# An antibody Fv against a DUF473 domain-containing protein

The target, a DUF473 domain-containing protein from Methanococcaceae: MKVVVLTGIAPEGISKLVNNHLYTFNLKNFTNIIAITSSLDIGDFVFLTEMPKEDTIPGTEGVIAQIKSLKIVTQKEKLPYNEETEYVIAKIQLEVVGYGACVEIMDSKELLPITATVKINSIYN

The starting antibody Fv: VH: QVQLQQWGAGLLKPSETLSLTCAVYGGSLSGALWSWIRQPPGKGLEWIGEIAQSGYANYNPSLKSRVTISVDTSKNQFSLKLSSVTAADTAVYYCARAVFYELVSAIVNWGQGTLVTVSS VL: DVVMTQSPLSLPVTPGEPASISCRSSQSYPKNSPLIPIDWYLQKPGQSPQLLIYLASNRYSGVPDRFSGSGSGTDFTLKISRVEAEDVGVYYCMQNLLGSSTFGQGTKVEIK

Modelled complex:
């Protein structure tokens, strides 16, 4: 099955997902935001790895999760002298499914998300 | 529909290396797992291992030290090598294609089988 | 390694009657598990094995609806609602997790 790979995920967030079964990530990485806005829906599986995109290869191990909630928010931050900055956050609530590995990686352009064939090797109990 | 054709030497002496090849017709090697399974005469099935086109592989822990599965993408083939054979390795060997259903695979296509006999 | 234990190992049947084959896994797959990686195969006499059931309960394309799979936890069952003569052969359950796959011992189904 081909799934979207969320790369560069902090190990602390992965640990919280595994320990709590359910965890909401606040993602700001451009590649991950593109994946969420164009390729992912509630009920889809995703593969999470701490590895950066360029180091994600066949055999890369990671956590497999299912999307329970998905939201894109824009936040504004007030700066001195009546200035504002605006940035995008993808809030993605994931429920752990198990552990697995990337079997095959689809070629992707520099700014696009990785899609991989993923095999589950253990189910979270 | 995907079809598998397998071949290789059917008679070996102890300590030799078993070598079998499987050709894939009607489909690509990508997107599937390519497996080897064996069956000793009158006995059950034993999974040997699997490989993806990428080189990602899994092996039966009891055989892992003696088994190598390889892919030749240019020929649309995959192969099995089992080193240091004994009489216990006498079996019918099947190549197979496993297709993904969700995050797991199931074996959908099987080769015709090749009897390999290891003389005592 | 996950151990798959089938029973019975031999099952004589009368055509037209139901049949049931059990498979027990040393690994538990609870009902609320998102995936239950249990497959069933039939090897007819003189043939290569063929897929019947995948993911515990899904019939593979072309498999007659008299075949059904069920189970969760450690106990899995293949049922044949009305056995036909062509259903003879050896039935295997299989699991596909923990980086390796494991078959049960097989159940030989024969006509009485």
């Amino acid at each position: 099955m081909k799934v979207v790979v969320l790369t560069g995920i902090a190990p602390e967030g992965i640990s919280k997902l595994v320990n709590n079964h359910l965890y909401t990530f606040n993602l700001k990485n451009f590649t991950n935001i593109i994946a969420i806005t164009s390729s992912l829906d509630i009920g889809d599986f995703v593969f999470l790895t701490e590895m950066p995109k360029e180091d994600t290869i066949p055999g890369t191990e990671g956590v497999i999760a299912q999307i329970k909630s998905l939201k894109i928010v824009t936040q504004k931050e007030k700066l001195p002298y009546n200035e504002e900055t605006e940035y995008v956050i993808a809030k993605i609530q994931l429920e752990v499914v198990g552990y697995g590995a990337c079997v095959e990686i689809m070629d992707s352009k520099e700014l696009l998300p990785i899609t991989a064939t993923v095999k589950i090797n253990s189910i979270y109990n | 529909q995907v079809q598998l054709q397998q071949w290789g030497a059917g008679l070996l002496k102890p300590s030799e290396t078993l070598s079998l090849t499987c050709a894939v017709y009607g489909g690509s090697l990508s997107g599937a797992l390519w497996s080897w399974i064996r069956q000793p005469p009158g006995k059950g099935l034993e999974w040997i291992g699997e490989i993806a086109q990428s080189g990602y592989a899994n092996y039966n822990p009891s055989l892992k030290s003696r088994v190598t599965i390889s892919v030749d993408t240019s020929k649309n083939q995959f192969s099995l090598k089992l080193s240091s054979v004994t009489a216990a390795d006498t079996a019918v060997y099947y190549c197979a294609r496993a297709v993904f259903y969700e995050l797991v695979s199931a074996i959908v296509n099987w080769g015709q089988g090749t009897l390999v006999t290891v003389s005592s | 390694d996950v151990v798959m234990t089938q029973s019975p190992l031999s099952l004589p049947v009368t055509p037209g009657e139901p049949a049931s084959i059990s498979c027990r896994s040393s690994q538990s797959y609870p009902k609320n598990s998102p995936l239950i990686p249990i497959d069933w195969y039939l090897q007819k006499p003189g043939q290569s094995p063929q897929l019947l059931i995948y993911l515990a309960s899904n019939r593979y394309s072309g498999v007659p609806d008299r075949f059904s799979g069920s189970g969760s936890g450690t106990d899995f069952t293949l049922k044949i609602s009305r056995v036909e003569a062509e259903d003879v052969g050896v039935y295997y359950c299989m699991q596909n997790l923990l980086g390796s796959s494991t078959f049960g011992q097989g159940t030989k189904v024969e006509i009485k």

The site lies mostly on the target's strands. It includes the stretch from Thr117 to Ile123, the nonpolar side chains of Phe45 and Ile64, and a patch formed by Pro58, Gly59, Val103 and Glu104. Antibody residues are marked VH or VL and numbered sequentially along each chain. All structures and effects described here are computed, with each design judged at its predicted interface, and none has been measured.

## CDR-H3 and CDR-L1

What does VH Ser105Leu do in CDR-H3?

It is predicted to be tolerated, with no real gain or loss, so the starting design stays. The serine only grazes target Lys119, whereas leucine packs against it. However, the backbone hydrogen bond between nearby VH Leu103 and target Ile120 disappears, which may cancel the benefit.

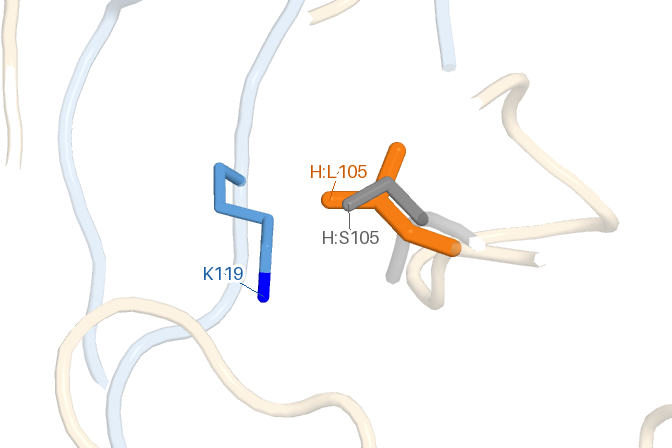
VH Ser105Leu beside target Lys119, with the old side chain in gray, the new one in orange and the target in blue. Only one of the repeated predictions is pictured each time, with dashes for its possible hydrogen bonds; some don't hold up in repeat predictions, and the text doesn't count them.

How does a mutant with VH Leu103Asn and VL Leu35Glu fare?

It is predicted to bind far worse and is dropped. VH Leu103 lies against target Met1, Phe45, Ile64 and Ile120, and VL Leu35, in CDR-L1, also rests on Ile120. With an amide and a charge in their places, no reliable bound arrangement emerges. Polar groups probably suit this oily surface poorly, though either edit could be responsible.

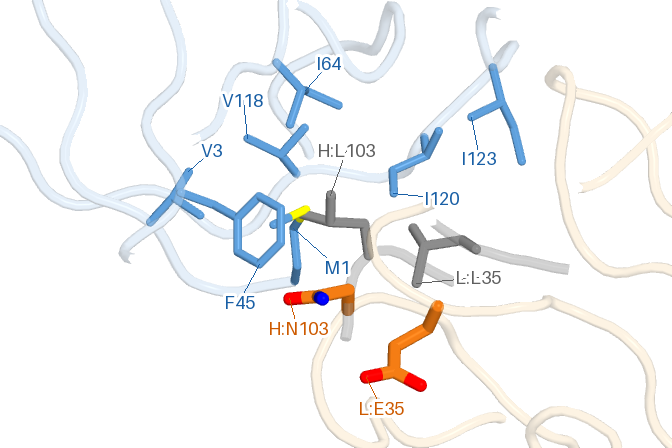
VH Leu103Asn and VL Leu35Glu with target residues including Met1, Phe45, Ile64 and Ile120.

## CDR-H1 and the side chains around target Lys119

What about VH Ala32Val in CDR-H1, together with VL Asn96Val in CDR-L3?

Predicted affinity is higher, and both edits are carried forward. Before and after, VH position 32 merely brushes target Glu104, and VL position 96 does the same to target Lys119, so their own contacts do not explain the gain.

The valines may act by adjusting their loops. VH Tyr56 now reaches target Pro58, VL Pro30 meets target Asn125, and VH Leu103 trades packing on target Met1 and Ile120 for Val118.

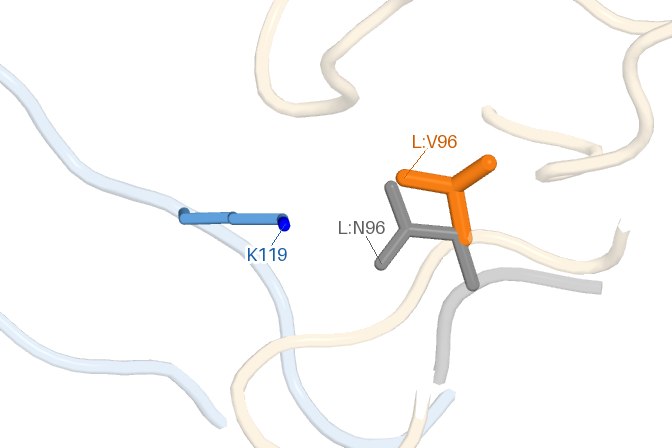
VL Asn96Val next to target Lys119.

What happens when VH Gly31Asp is combined with VH Asn58Ser?

This mutant is predicted to bind more tightly and becomes the best design so far. VH Gly31, in CDR-H1, offers only a backbone hydrogen bond to target Glu104. Aspartate instead packs against target Met1 and Lys2, forms a salt bridge with Lys2 and hydrogen-bonds to Thr117.

VH position 58, in CDR-H2, makes no lasting contact as either residue. The aspartate is therefore the likelier contributor, although the edits are not tested apart.

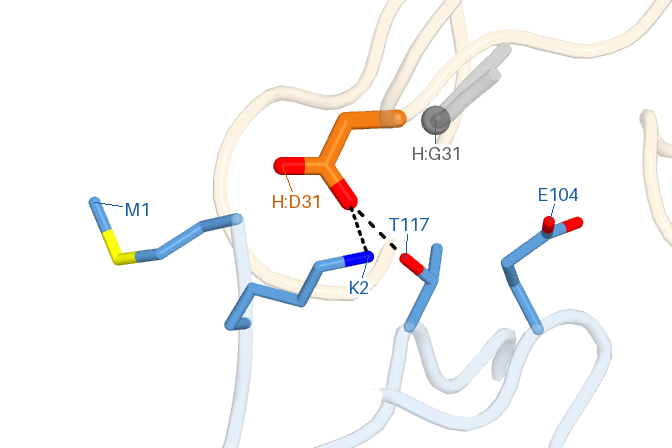
VH Gly31Asp with target Met1, Lys2, Glu104 and Thr117.

How do VH Leu103Tyr and VH Ser105Trp affect binding?

Together they are predicted to be very damaging, and neither is kept. In the best design so far, VH Leu103 nestles against target Val3, Phe45, Ile64 and Val118, with its backbone bonded to Ile120. Tyrosine touches only Met1 and Phe45 and loses that bond.

VH Ser105 by now hydrogen-bonds to target Lys119. Tryptophan exchanges this for packing on Thr117 and Lys119 and a bond to the Val118 backbone, while VH Phe100 loses its hold on Thr117 and Lys119. Two large rings may crowd CDR-H3 out of position.

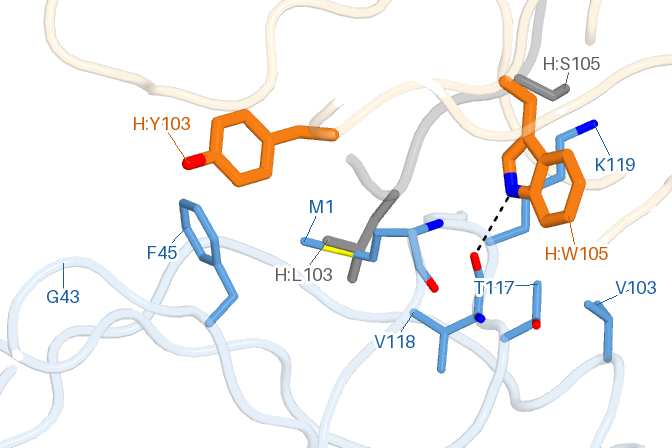
VH Leu103Tyr and Ser105Trp with target residues including Met1, Phe45, Thr117, Val118 and Lys119.

And VH Ser105Thr with VL Val96Tyr?

The mutant is predicted to bind much more weakly and is set aside. Threonine retains a hydroxyl but loses the serine's hydrogen bond to target Lys119. The tyrosine packs on that lysine and hydrogen-bonds to it, where valine hardly reached it. Yet VH Ala52, Ser54 and Leu103 each lose a contact, suggesting that the new arrangement unsettles the wider fit.

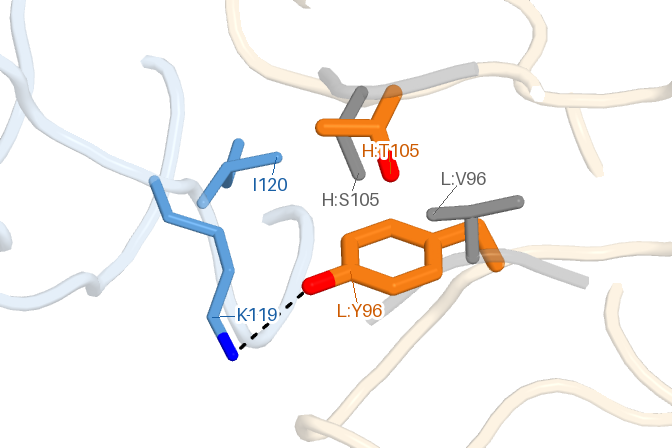
VL Val96Tyr and VH Ser105Thr near target Lys119 and Ile120.

## CDR-H2 and its partner loops

What follows from VH Ser54Ala plus VL Leu98Pro?

Predicted affinity is far lower, so the pair is discarded. VH Ser54, in CDR-H2, sits against target Pro58 and Glu104 and hydrogen-bonds to the backbone of target Val103. Alanine has no hydroxyl and keeps only the Pro58 contact.

VL Leu98, in CDR-L3, packs on target Ala101, Lys119 and Asn121 and pairs its backbone with Ile120. Proline, which lacks a backbone NH, keeps only the Lys119 contact. Each edit thus removes a bond to the target's main chain, and both may contribute.

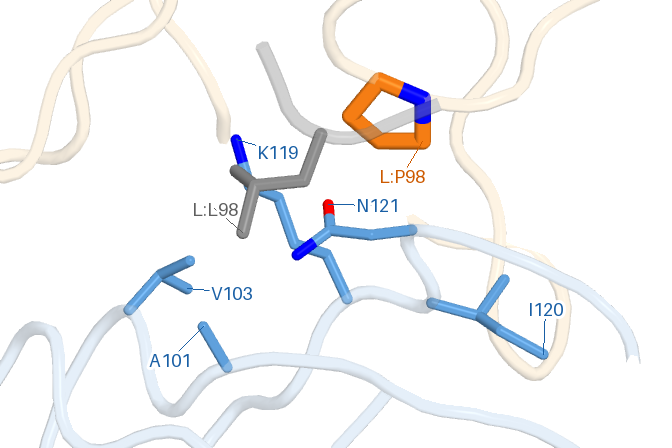
VL Leu98Pro with target Ala101, Val103, Lys119, Ile120 and Asn121.

Does pairing VH Tyr56Arg with VH Leu103Ile change the fit?

The pair is predicted to bind far worse and is not adopted. The ring of VH Tyr56, in CDR-H2, covers target Pro58, Gly59 and Val103, but arginine meets only Gly59. A flexible, charged chain is probably a poor substitute on this nonpolar patch.

The isoleucine preserves the backbone bond to target Ile120 and packs on Ile64 and Ile120, but gives up Val3, Phase45's ring and Val118. The cost cannot be divided between the edits.

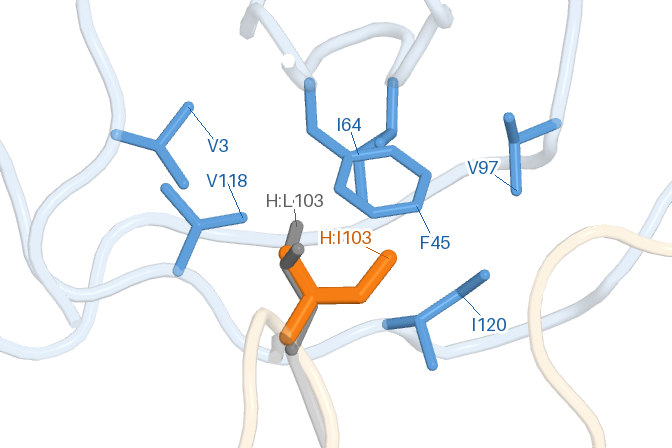
VH Leu103Ile with target Val3, Phe45, Ile64, Val97, Val118 and Ile120.

What is the effect of VH Glu50Val with VH Ser54Leu?

These CDR-H2 edits are predicted to be severely damaging and are left behind. The mutant has no convincing modelled position on the target, so its contacts are unknown. Valine cannot make the salt bridge that VH Glu50 forms with target Lys119, and leucine cannot supply the serine's hydroxyl. Losing both polar anchors is a plausible cause.

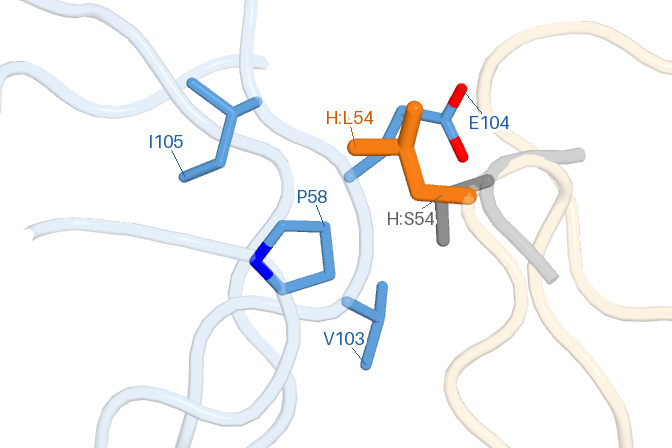
VH Ser54Leu, overlaid on the earlier design's pose, with target Pro58, Val103, Glu104 and Ile105.

How does VH Ser54His do alongside VH Leu103Ile?

The mutant is predicted to bind worse, and the best design so far stands. Histidine only skims target Glu104, losing both the Pro58 contact and the bond to the target Val103 backbone. This time isoleucine is well seated against target Phe45, Ile64, Val118 and Ile120, with its backbone bond intact. That points toward histidine as the larger problem without proving it.

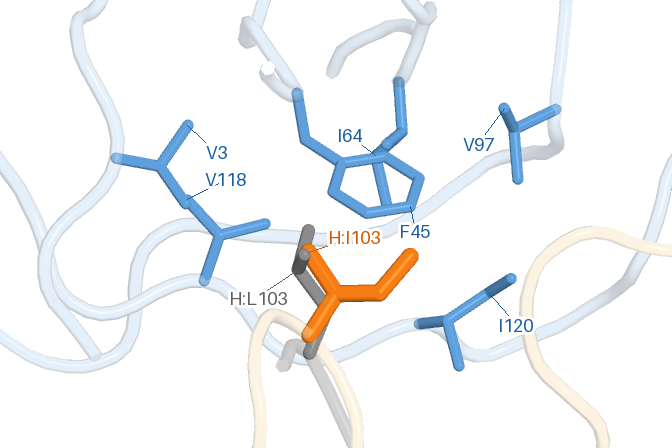
VH Leu103Ile among target Val3, Phe45, Ile64, Val97, Val118 and Ile120.

What does VH Ser54Val do on its own?

It is predicted to bind more weakly, so serine stays. Valine still packs on target Pro58 and Glu104, but the hydrogen bond to target Val103 is gone, as is the contact VH Ala52 makes with that residue. This single edit suggests that the small hydroxyl matters, which fits the alanine, leucine and histidine mutants too.

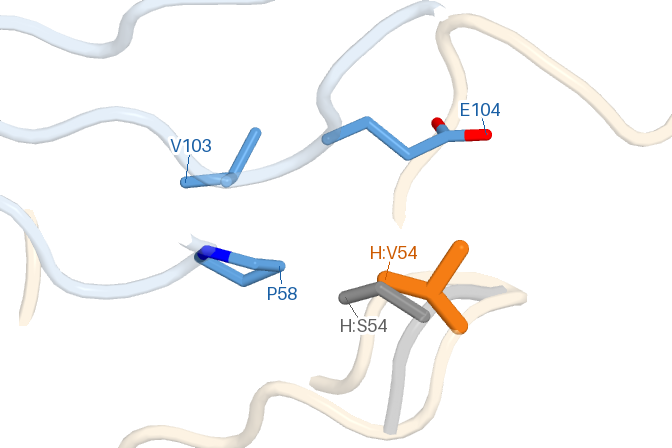
VH Ser54Val with target Pro58, Val103 and Glu104.

## CDR-L3

How does the interface respond to VL Leu97Glu and VL Leu98Glu?

Predicted affinity is much lower, and both leucines are retained. VL Leu97 rests on target Asn121, while VL Leu98 supplies the packing and backbone pairing described above. With two glutamates, no dependable complex is predicted. Although target Lys119 is close, partly burying adjacent negative charges probably costs more than any attraction to it repays.

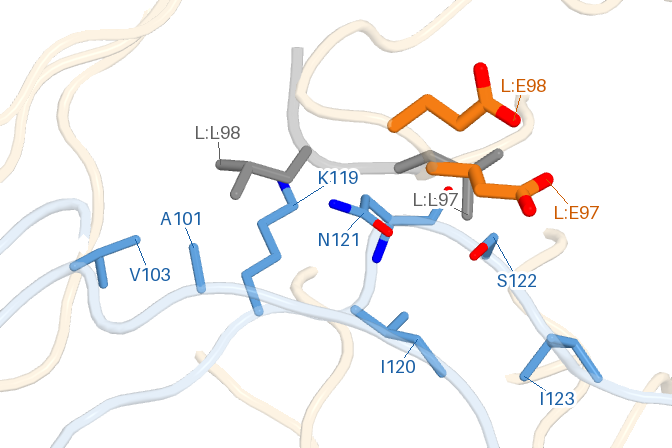
VL Leu97Glu and Leu98Glu, overlaid on the earlier design's pose, with target Ala101, Val103 and Lys119 through Ile123.

What about VL Ser101Leu, further along the loop?

This edit is predicted to be highly damaging and is not kept. Serine scarcely meets target Lys119 and leucine makes no consistent contact, so direct interactions do not account for the loss. VH Leu33, Ala52 and Leu103 lose their packing on target Lys119, Val103 and Val3, respectively. The added bulk may disturb how the two antibody domains present their loops.

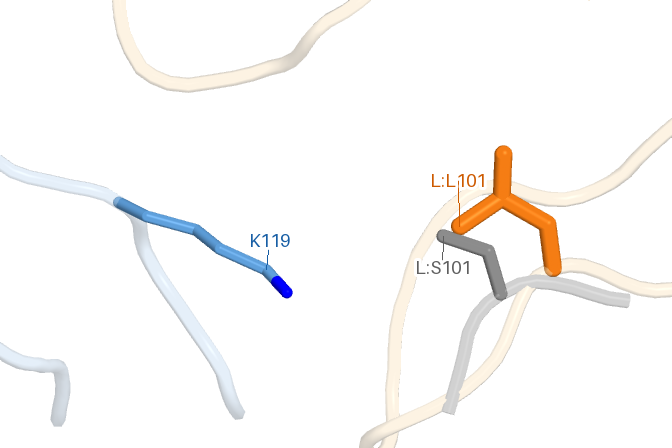
VL Ser101Leu near target Lys119.

## Across the VH loops

What comes of VH Asp31Gln with VH Tyr56Trp?

The mutant is predicted to bind worse and is passed over. Glutamine still touches target Lys2, and its backbone bonds to Glu104, but the salt bridge, the Thr117 hydrogen bond and the Met1 packing are lost. Tryptophan covers the same target Pro58, Gly59 and Val103 as tyrosine. Losing the aspartate is the likelier cause, though the larger ring may also carry a cost.

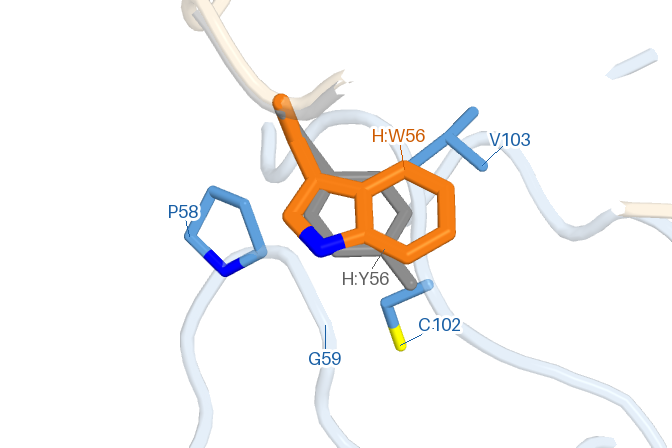
VH Tyr56Trp with target Pro58, Gly59, Cys102 and Val103.

How does VH Leu103Val fare?

It is predicted to be advantageous and is carried forward. Valine keeps the packing on target Ile64 and Val118 and the backbone bond to Ile120, while releasing Val3 and Phe45. Elsewhere, the VH Asp31 backbone bonds to target Glu104, but that also happens in several mutants that fare worse.

The contacts alone therefore do not explain the gain. A shorter nonpolar side chain may let CDR-H3 settle against the strand with less strain.

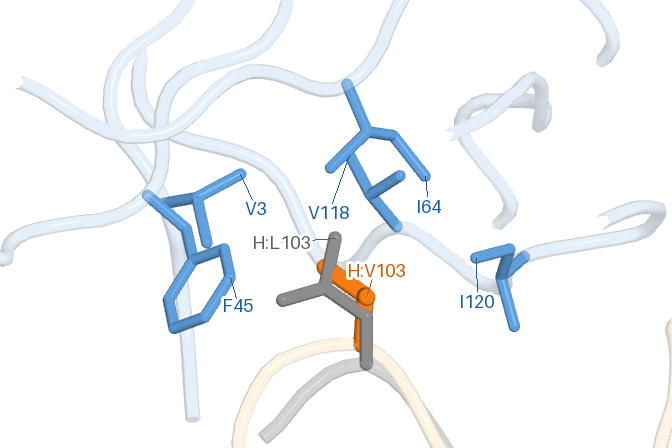
VH Leu103Val with target Val3, Phe45, Ile64, Val118 and Ile120.

What does VH Ser30Thr do in CDR-H1?

Predicted affinity is essentially unchanged, and the edit is not taken up. Serine has only a glancing contact with target Glu104, and threonine has no persistent one. VH Ser54 regains packing on Glu104 while VH Asp31 loses its backbone bond to it, an exchange that appears to matter little.

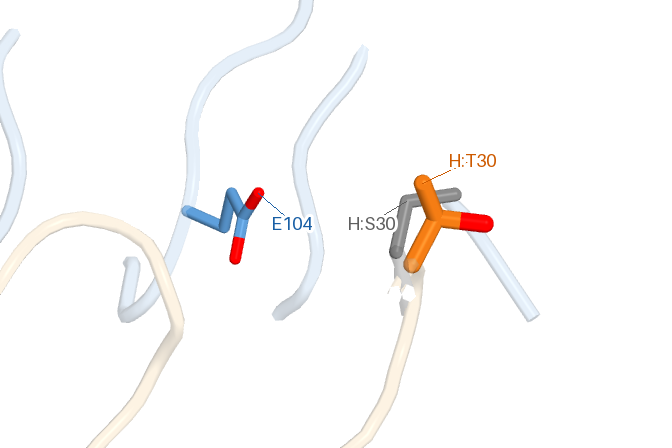
VH Ser30Thr near target Glu104.

## The resulting design

The best design overall carries VH Gly31Asp, Ala32Val, Asn58Ser and Leu103Val, plus VL Asn96Val. It is predicted to bind far better than the starting Fv, and its interface is modelled with confidence.

Its sequence: VH: QVQLQQWGAGLLKPSETLSLTCAVYGGSLSDVLWSWIRQPPGKGLEWIGEIAQSGYASYNPSLKSRVTISVDTSKNQFSLKLSSVTAADTAVYYCARAVFYEVVSAIVNWGQGTLVTVSS VL: DVVMTQSPLSLPVTPGEPASISCRSSQSYPKNSPLIPIDWYLQKPGQSPQLLIYLASNRYSGVPDRFSGSGSGTDFTLKISRVEAEDVGVYYCMQVLLGSSTFGQGTKVEIK

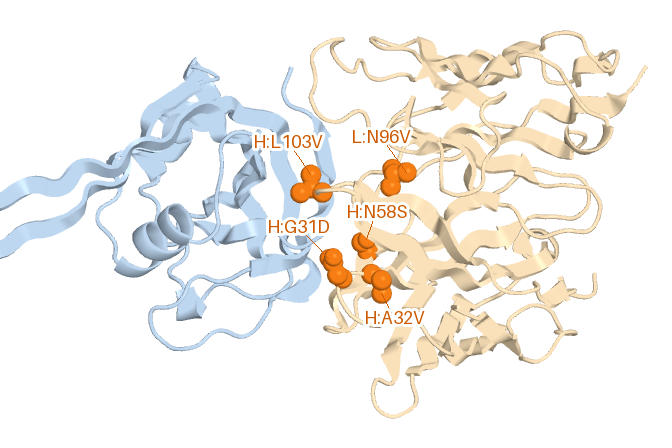
The whole final complex, with the target in pale blue, the Fv in pale orange and the side chains that differ from the start as orange spheres.

## What this target wants from a binder

The predictions favor a binder that grips the strand around target Lys119 and Ile120. VH Val103 and VL Leu98 both make backbone hydrogen bonds to Ile120. VH position 103 does best with a compact nonpolar side chain facing target Ile64 and Val118, and the leucines at VL 35, 97 and 98 add nonpolar packing. Target Lys119 is held by a salt bridge from VH Glu50, a hydrogen bond from VH Ser105, and packing from VH Leu33 and Phe100.

Nearby, the predictions favor serine at VH 54 to bond with the target Val103 backbone, and tyrosine at VH 56 to cover target Pro58 and Gly59. Aspartate is favored at VH 31, where it ends up hydrogen-bonding to target Met1, Glu104 and Thr117, although its earlier Lys2 salt bridge is not seen in the final model. The valines at VH 32 and VL 96 are favored as a pair, probably for indirect reasons.

The predictions argue against replacing VH Ser54 or putting leucine at VL 101. With less certainty, because those edits come in pairs, they also disfavor polar or charged replacements for the interface leucines, proline at VL 98, large rings at VH 103, VH 105 or VL 96, and removing the charge at VH 50.